Mutations at the interface of a nanobody and a deazaflavin-dependent oxidoreductase

The starting design is a 124-residue nanobody that sits against a largely beta-strand surface of its target, a deazaflavin-dependent oxidoreductase of the nitroreductase family from Nonomuraea. All structures and binding outcomes here come from computational prediction, and none has been measured.

Target sequence: MSNDLVITTVGRKTGRPRTTTHFYGEDRGHLVLVGPGSEAGPHLPGWYRDLMVNPDAEVRVDGRTLRVRAHTARGAERRQLWKKLVAREPVYQRYADAARGEIPVVVLEETA

Starting nanobody: QVQLVESGGGLVQAGGSLRLSCAASGRTSSINFMGWFRRAPGKEREFVATILVSLGIPFYTDSVKGRFTISRDHAKNTVSLQMNSLRPEDTAVYYCAALTVTPDYDVYADFEYWGQGTRVTVSA

Predicted structure:
Amino acid sequence: MSNDLVITTVGRKTGRPRTTTHFYGEDRGHLVLVGPGSEAGPHLPGWYRDLMVNPDAEVRVDGRTLRVRAHTARGAERRQLWKKLVAREPVYQRYADAARGEIPVVVLEETA
Amino acid sequence: QVQLVESGGGLVQAGGSLRLSCAASGRTSSINFMGWFRRAPGKEREFVATILVSLGIPFYTDSVKGRFTISRDHAKNTVSLQMNSLRPEDTAVYYCAALTVTPDYDVYADFEYWGQGTRVTVSA
């Protein structure tokens, strides 16, 4: 299981789907994604922009297919999650060091 | 090969409702996404609503959110669009579309199969 999580998101204006693959964390039963460490400045990744408008998505992880709803962690929630993520996977700090701005931390909650 | 046939278009007054239906035939088990697009006279075709078939996850363009509902009947390979609170600007030919391929990594997929369209006219 190389990348571990595949998410399908849909473009806001075009309705066209896009699939991306992510390393992920877990926090109290929720899946957690980190925005790309490869983009800087105002150019957020397409999957994140899609989720900002269409927060429902399909996720394939651990052989399961899940419906999730996304939210961006902010303030104390983000700080707590970030600390946990970096402690477990130091590569996230390298992504943040390479980014020109704060990278998003996205919580995926399984829905019905 | 997938074939799509729309029905349910017509003339309706503003504030009214219509239900569009799209029947899929052929290799329907391979369909990953279905949806509705529309084209008003003199304008480009635009996204209205799509549904991710496996889990029935719907997606809507901003202007129809809360008014239109896309749904799928697994048993009949039919996708429906319930259009409520219709406005004159919803007047268009509505096309059903389907996609059978898994989207490439980080590349938006284009819908592959299209119906011939059904006309919806909303009078003031």

Numbering runs sequentially along each chain, without an antibody scheme. The binder's CDR3 lies along the target strand from Arg16 to Thr21, while CDR2 covers a patch around target Glu58 and Arg67. Binder Phe33 in CDR1 touches target Thr8 and Pro17, and framework Phe47 rests on target Lys13 to Gly15. Each candidate carries binder mutations and is compared with the parent sequence, meaning the best design so far.

Candidate 1 combines F33V, L52D and D106S. Besides Phe33, this changes Leu52, which touches target Glu58, and Asp106, which forms a salt bridge with target Arg18. It ranks far worse, and no reliable pose emerges. An aspartate beside that glutamate may be repelled, though either of the smaller side chains could also be responsible.

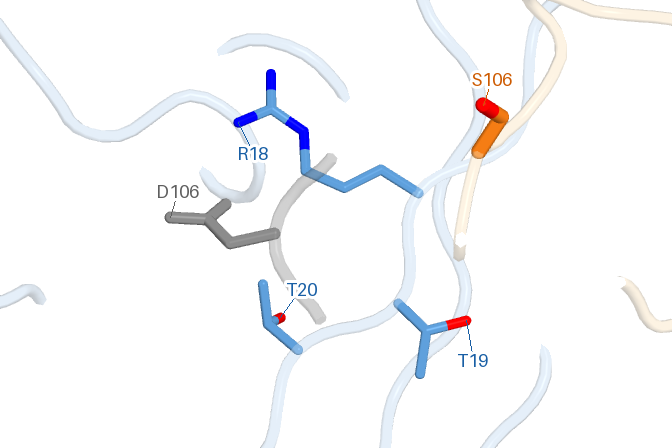
D106S overlaid on the parent's pose near target Arg18, Thr19 and Thr20, with the old side chain gray, the new one orange and target residues blue. These views use one predicted model apiece and draw its polar contacts as dashes; only those that persist from model to model count as bonds in the text.

Candidate 2 has I57V, Y108F and F111W. Ile57 lies against target Asp56 to Glu58 and Arg67, Tyr108 hydrogen-bonds to target Arg18 and Asp50, and Phe111 touches target Pro17. Computed binding goes down sharply, leaving the placement uncertain. Losing the tyrosine hydroxyl is a plausible cause, since phenylalanine has no polar group to offer those charged partners.

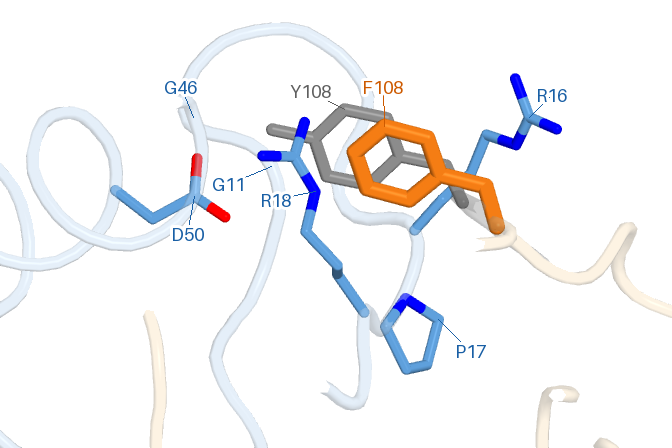
Y108F among target Arg16, Arg18 and Asp50.

Candidate 3 pairs I57D, on that same CDR2 patch, with P103L, whose proline rests on target Pro17 to Thr19. Predicted affinity falls steeply and the complex cannot be modelled with confidence. A carboxylate near target Asp56 and Glu58 probably brings too much negative charge together.

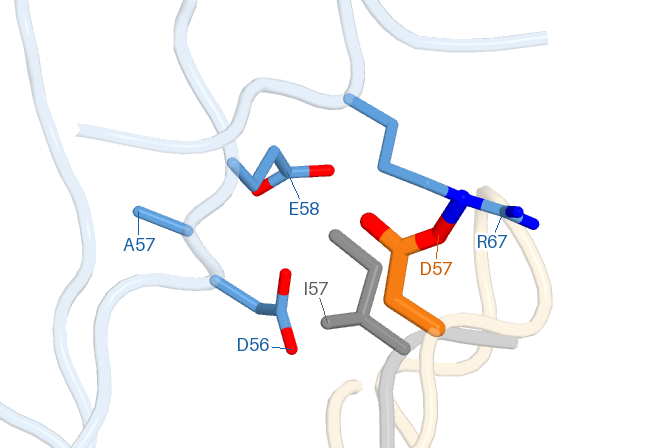
I57D beside target Asp56, Glu58 and Arg67.

Candidate 4 makes T50R, L55F and F59N in CDR2. Thr50 grazes target Val10 and Gly15, Leu55 meets target Glu58 and Arg67, and Phe59 covers target Val10 and Asn54. It is expected to be a much weaker binder, with no dependable pose. Arginine may crowd the interface, and asparagine would cover the valine poorly.

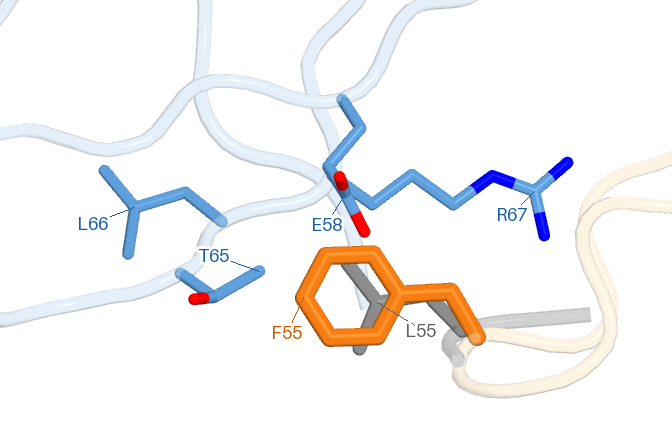
L55F overlaid on the parent's pose near target Glu58 and Thr65 to Arg67.

Candidate 5 replaces the ring over target Val10 through F59P and adds D104E, where the aspartate only brushes target Thr19. It ranks far worse and has no trustworthy placement. Proline removes both aromatic surface and a backbone hydrogen-bond donor, making it the likelier cause.

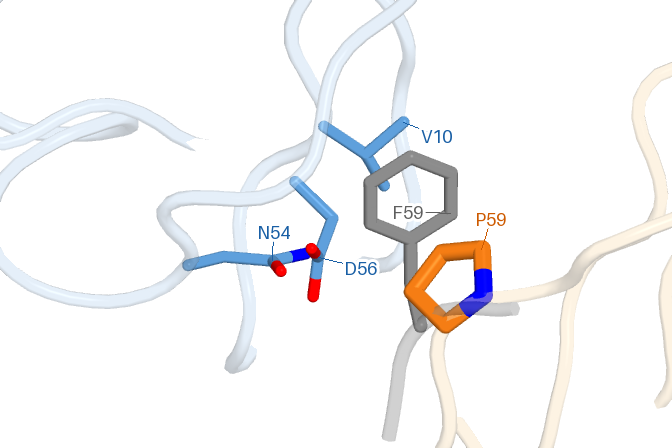
F59P facing target Val10, Asn54 and Asp56.

Candidate 6 carries L52Y, F59L and A109M. Leu52 and Phe59 contact the target's Glu58 and Val10 respectively, and Ala109 pairs its backbone with that of target Pro17. Computed binding goes down. Tyr52 hydrogen-bonds to the glutamate, Leu59 keeps the ring's partners and Met109 keeps the pairing, but binder Ile57 leaves target Asp56 and Ala57. A shifted CDR2 might outweigh the gains.

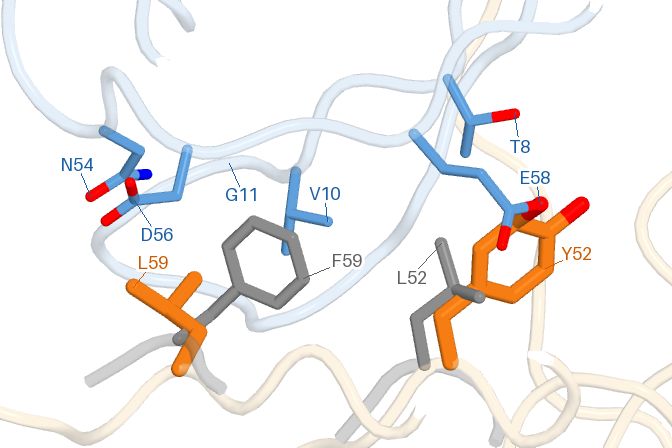
F59L and L52Y against target Thr8, Val10, Asn54 and Glu58.

Candidate 7 brings F59N, P103M and Y108K, changing the cover on target Val10 and two residues that lie against target Arg18. Predicted affinity falls a long way, and the pose is unresolved. Lysine would put a positive charge near target Arg16 and Arg18, which is one possible explanation.

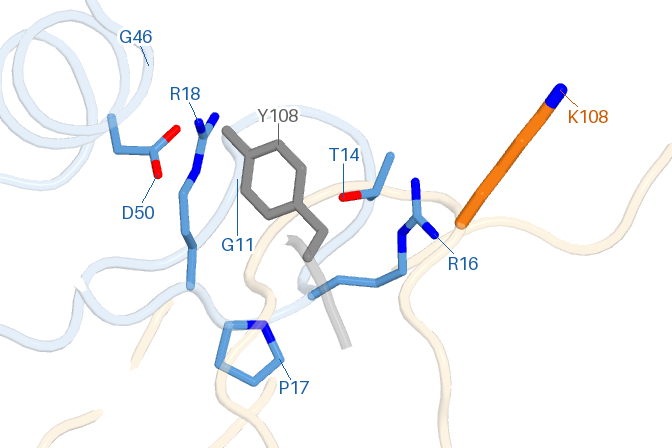
Y108K overlaid on the parent's pose near target Arg16, Arg18 and Asp50.

Candidate 8 has I57Q, D106W and A109D, at residues that meet the target's Glu58 patch, Arg18 and Pro17 respectively. It ranks far worse. With no credible pose to inspect, I suspect lost hydrophobic packing in CDR2 or difficulty fitting tryptophan beside the strand.

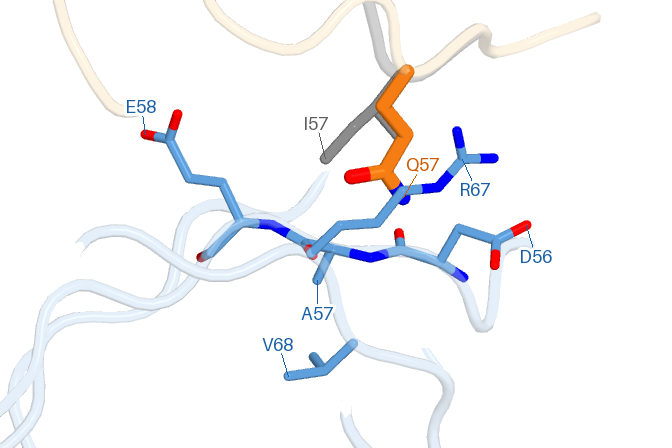
I57Q overlaid on the parent's pose beside target Asp56, Glu58 and Arg67.

Candidate 9 combines F59V, P103S and D106Y, affecting contacts with target Val10, Asn54 and the stretch from Pro17 to Thr20. A much weaker binder is expected, and its position is uncertain. Valine may be too short to replace the ring, although the CDR3 mutations could matter as much.

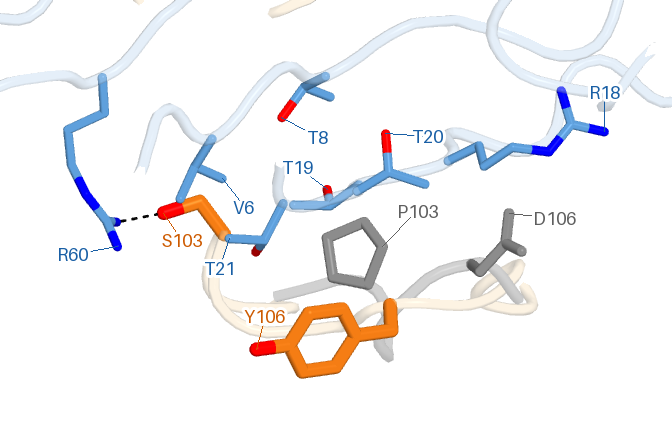
D106Y and P103S along target Arg18 to Thr21.

Candidate 10 pairs L55F with Y105F. Leu55 touches target Glu58 and Arg67, while Tyr105 lies on target Thr20 and Thr21. Computed binding is about unchanged, so the parent sequence stays. Phe55 reaches target Thr65 and Leu66 as well, whereas Phe105 merely skims target Thr19. These effects may cancel, and they suggest L55F was not the main problem in candidate 4.

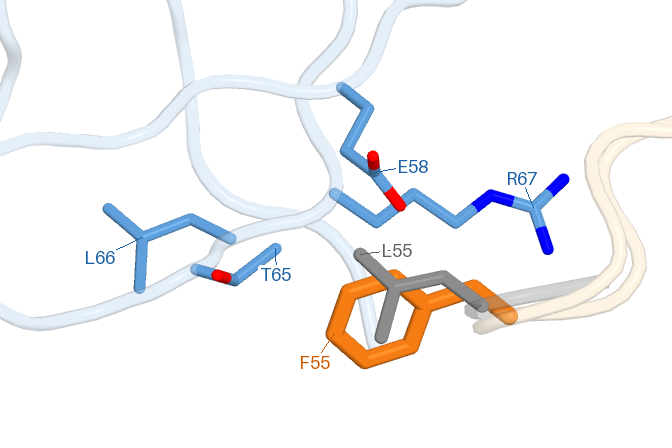
L55F against target Glu58, Thr65, Leu66 and Arg67.

Candidate 11 makes L99V and D106Q. Leu99 touches target Pro17, and Asp106 has its salt bridge to target Arg18 plus a backbone bond to target Thr19. Predicted affinity rises, and both mutations enter the parent sequence. Val99 has no persistent contact, while Gln106 bonds through its backbone to target Arg18 and lies against target Thr20 and Glu39. The salt bridge appears dispensable, perhaps because a neutral amide suits a site with both charges nearby.

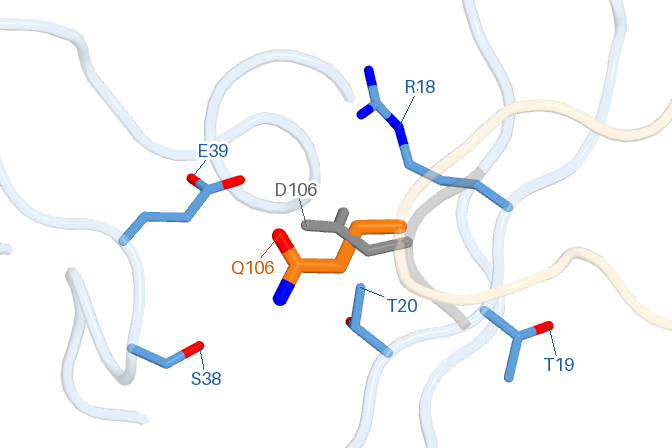
D106Q near target Arg18, Thr20 and Glu39.

Candidate 12 adds V101I, V107G and F111Y. In this parent, Val101 has no stable contact, Val107 grazes target Pro17 and Arg18, and Phe111 rests on target Arg16. It ranks better, and all three are carried forward. Ile101 still lacks a steady partner, but Gly107 pairs backbones with target Thr19, and Tyr111 hydrogen-bonds to the backbone of target Gly15. Glycine probably lets the loop approach the strand, while the new hydroxyl may anchor it further along.

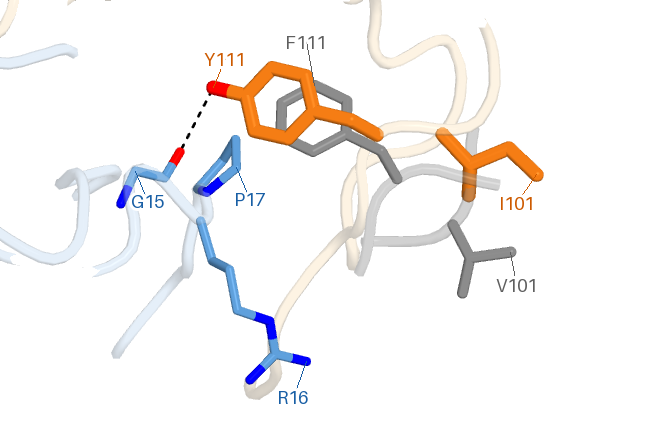
F111Y and V101I with target Gly15, Arg16 and Pro17.

Candidate 13 introduces F33Y and I57Y. Phe33 now sits on target Thr8, Val10 and Pro17, and Ile57 on target Asp56 to Glu58 and Arg67. Computed binding goes down heavily, with no convincing pose. Both side chains grow, so either may exceed the room available.

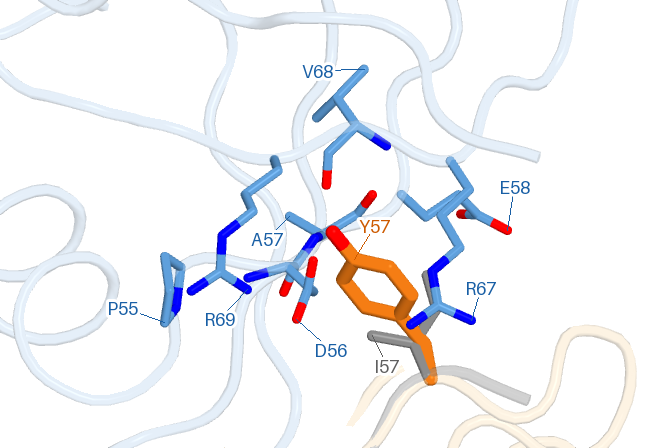
I57Y overlaid on the parent's pose near target Asp56, Glu58 and Arg67.

Candidate 14 has F33M, D104G and Y105H. Phe33 has those same partners, while the backbones of Asp104 and Tyr105 bond to target Arg60 and Thr21 respectively. It is expected to be a stronger binder and becomes the parent sequence. Met33 touches only target Pro17, Gly104 has no regular partner, and the His105 backbone bonds to target Thr19. A flexible methionine and another glycine may help the loops settle, but no single mutation can take the credit.

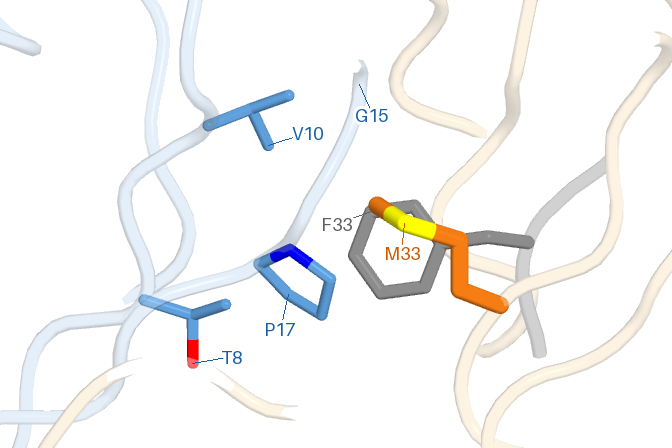
F33M beside target Thr8, Val10 and Pro17.

Candidate 15 combines G56Q, V99I and Q106V. Binder Gly56 has no steady contact, Val99 now touches target Pro17, and Gln106 lies on target Thr20 while hydrogen-bonding to target Thr21. Predicted affinity falls sharply. Gln56 finds no partner and Ile99 keeps the proline contact, but Val106 only brushes the strand, and binder His105 loses its bond. A short, nonpolar valine cannot reproduce the amide's hydrogen bonds, which probably loosens CDR3.

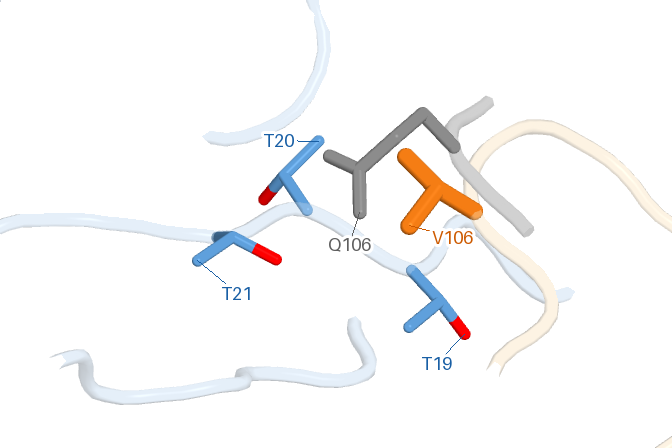
Q106V along target Thr19, Thr20 and Thr21.

Candidate 16 makes F59H and Q106Y, replacing the ring on target Val10, Asn54 and Asp56 and the amide bonded to target Thr21. It ranks far worse. His59 keeps most of the packing and bonds to the backbone of target Asp56. Tyr106 lies across target Thr19 to Thr21 without hydrogen bonds, and binder His105 again loses its own. Packing seems a poor substitute for polar contacts along these threonines.

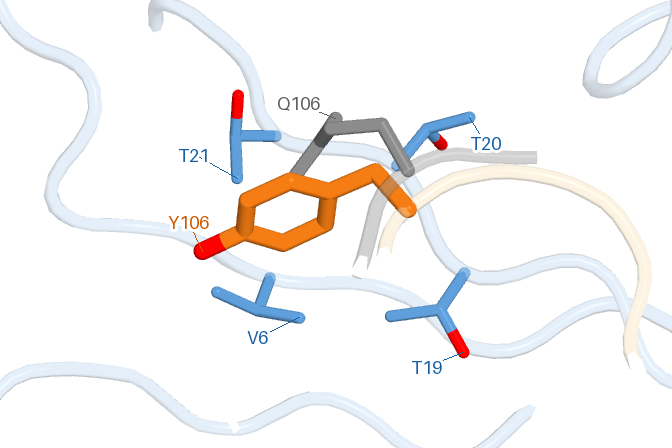
Q106Y near target Val6 and Thr19 to Thr21.

Candidate 17 carries I57L, H105Y and D110P. Ile57 contacts target Glu58 and Arg67, His105 bonds to target Thr19, and Asp110 forms a salt bridge with target Arg16. Computed binding goes down. Leu57 trades the glutamate for target Asp56 and Ala57, Tyr105 and Pro110 make only glancing contact, and binder Tyr108 loses its bond to target Arg18. The thinner polar network along CDR3 is the likely cost.

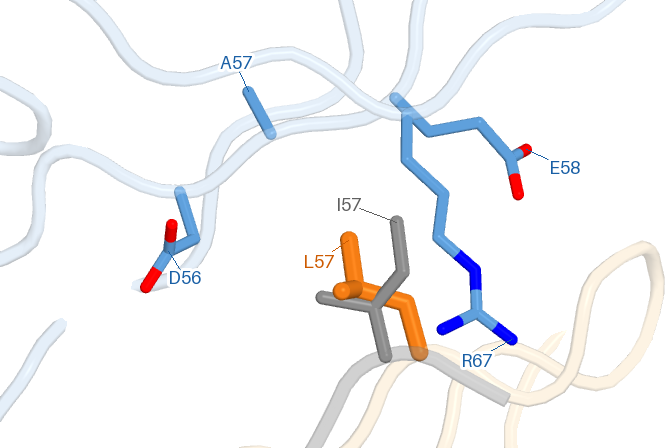
I57L against target Asp56, Ala57, Glu58 and Arg67.

Candidate 18 has G56A, I57Y and I101L. Gly56 has no lasting contact, Ile57 meets target Glu58 and Arg67, and Ile101 now rests on target Pro17 and Thr19. Predicted affinity falls substantially. Ala56 grazes target Arg67 and Tyr57 hydrogen-bonds to target Asp56, but Leu101 hardly reaches the strand and the binder's His105 bond disappears. New CDR2 contacts apparently fail to make up for a looser CDR3.

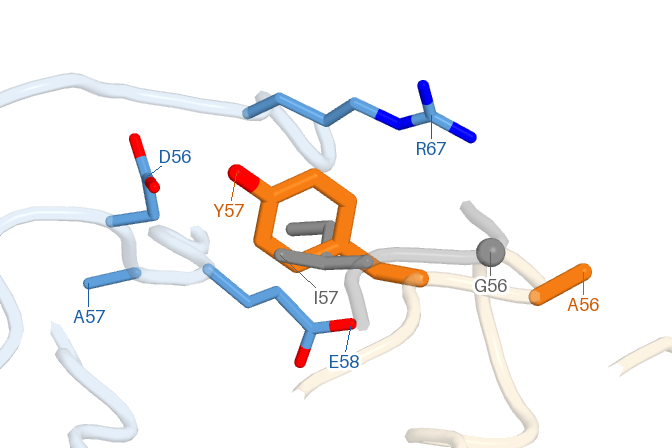
I57Y and G56A near target Asp56, Glu58 and Arg67.

Candidate 19 combines S54D, I57L and A109P. Ser54 skims target Glu58 and Thr65, Ile57 is as before, and Ala109 pairs backbones with target Pro17. It is expected to be a weaker binder. Asp54 gains a salt bridge to target Arg60 but sits near the like charge of target Glu58. Pro109, having no backbone NH, loses the pairing despite bonding to target Arg16, and binder Ile101 and His105 lose their strand contacts. Repulsion and disturbed pairing may both contribute.

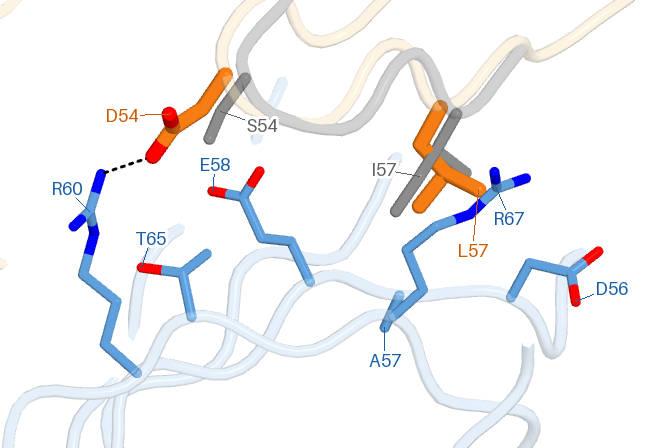
I57L and S54D among target Glu58, Arg60 and Arg67.

The best design overall is candidate 14, which carries F33M, L99V, V101I, D104G, Y105H, D106Q, V107G and F111Y. It ranks far better than the start and has a confidently predicted interface.

Final nanobody: QVQLVESGGGLVQAGGSLRLSCAASGRTSSINMMGWFRRAPGKEREFVATILVSLGIPFYTDSVKGRFTISRDHAKNTVSLQMNSLRPEDTAVYYCAAVTITPGHQGYADYEYWGQGTRVTVSA

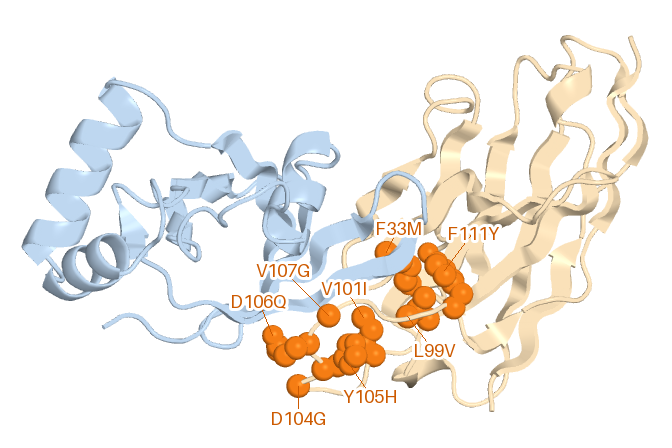
The final complex, with the target pale blue, the binder pale orange and side chains that differ from the start as orange spheres.

For this target, the predictions favor a CDR3 that hydrogen-bonds along the strand from Gly15 to Thr21. On the binder, that means small residues at 107 and 109 for backbone pairing, glutamine at 106 for target Thr21, tyrosines at 108 and 111 to combine packing with hydrogen bonds, and aspartate at 110 opposite target Arg16. They also favor hydrophobic support, with binder Met33, Val99 and Ile101 around target Pro17, Phe59 over target Val10, and Ile57 against target Glu58 and Arg67.

Because the mutations came in groups, individual preferences remain inferences. Still, every candidate that replaces binder Ile57, Phe59, Tyr108 or Ala109 ranks worse, as does every one that loses the bond between the His105 backbone and target Thr19. The predictions also argue against acidic side chains near target Glu58, a positive charge at binder position 108, and valine or bulky aromatics at binder position 106.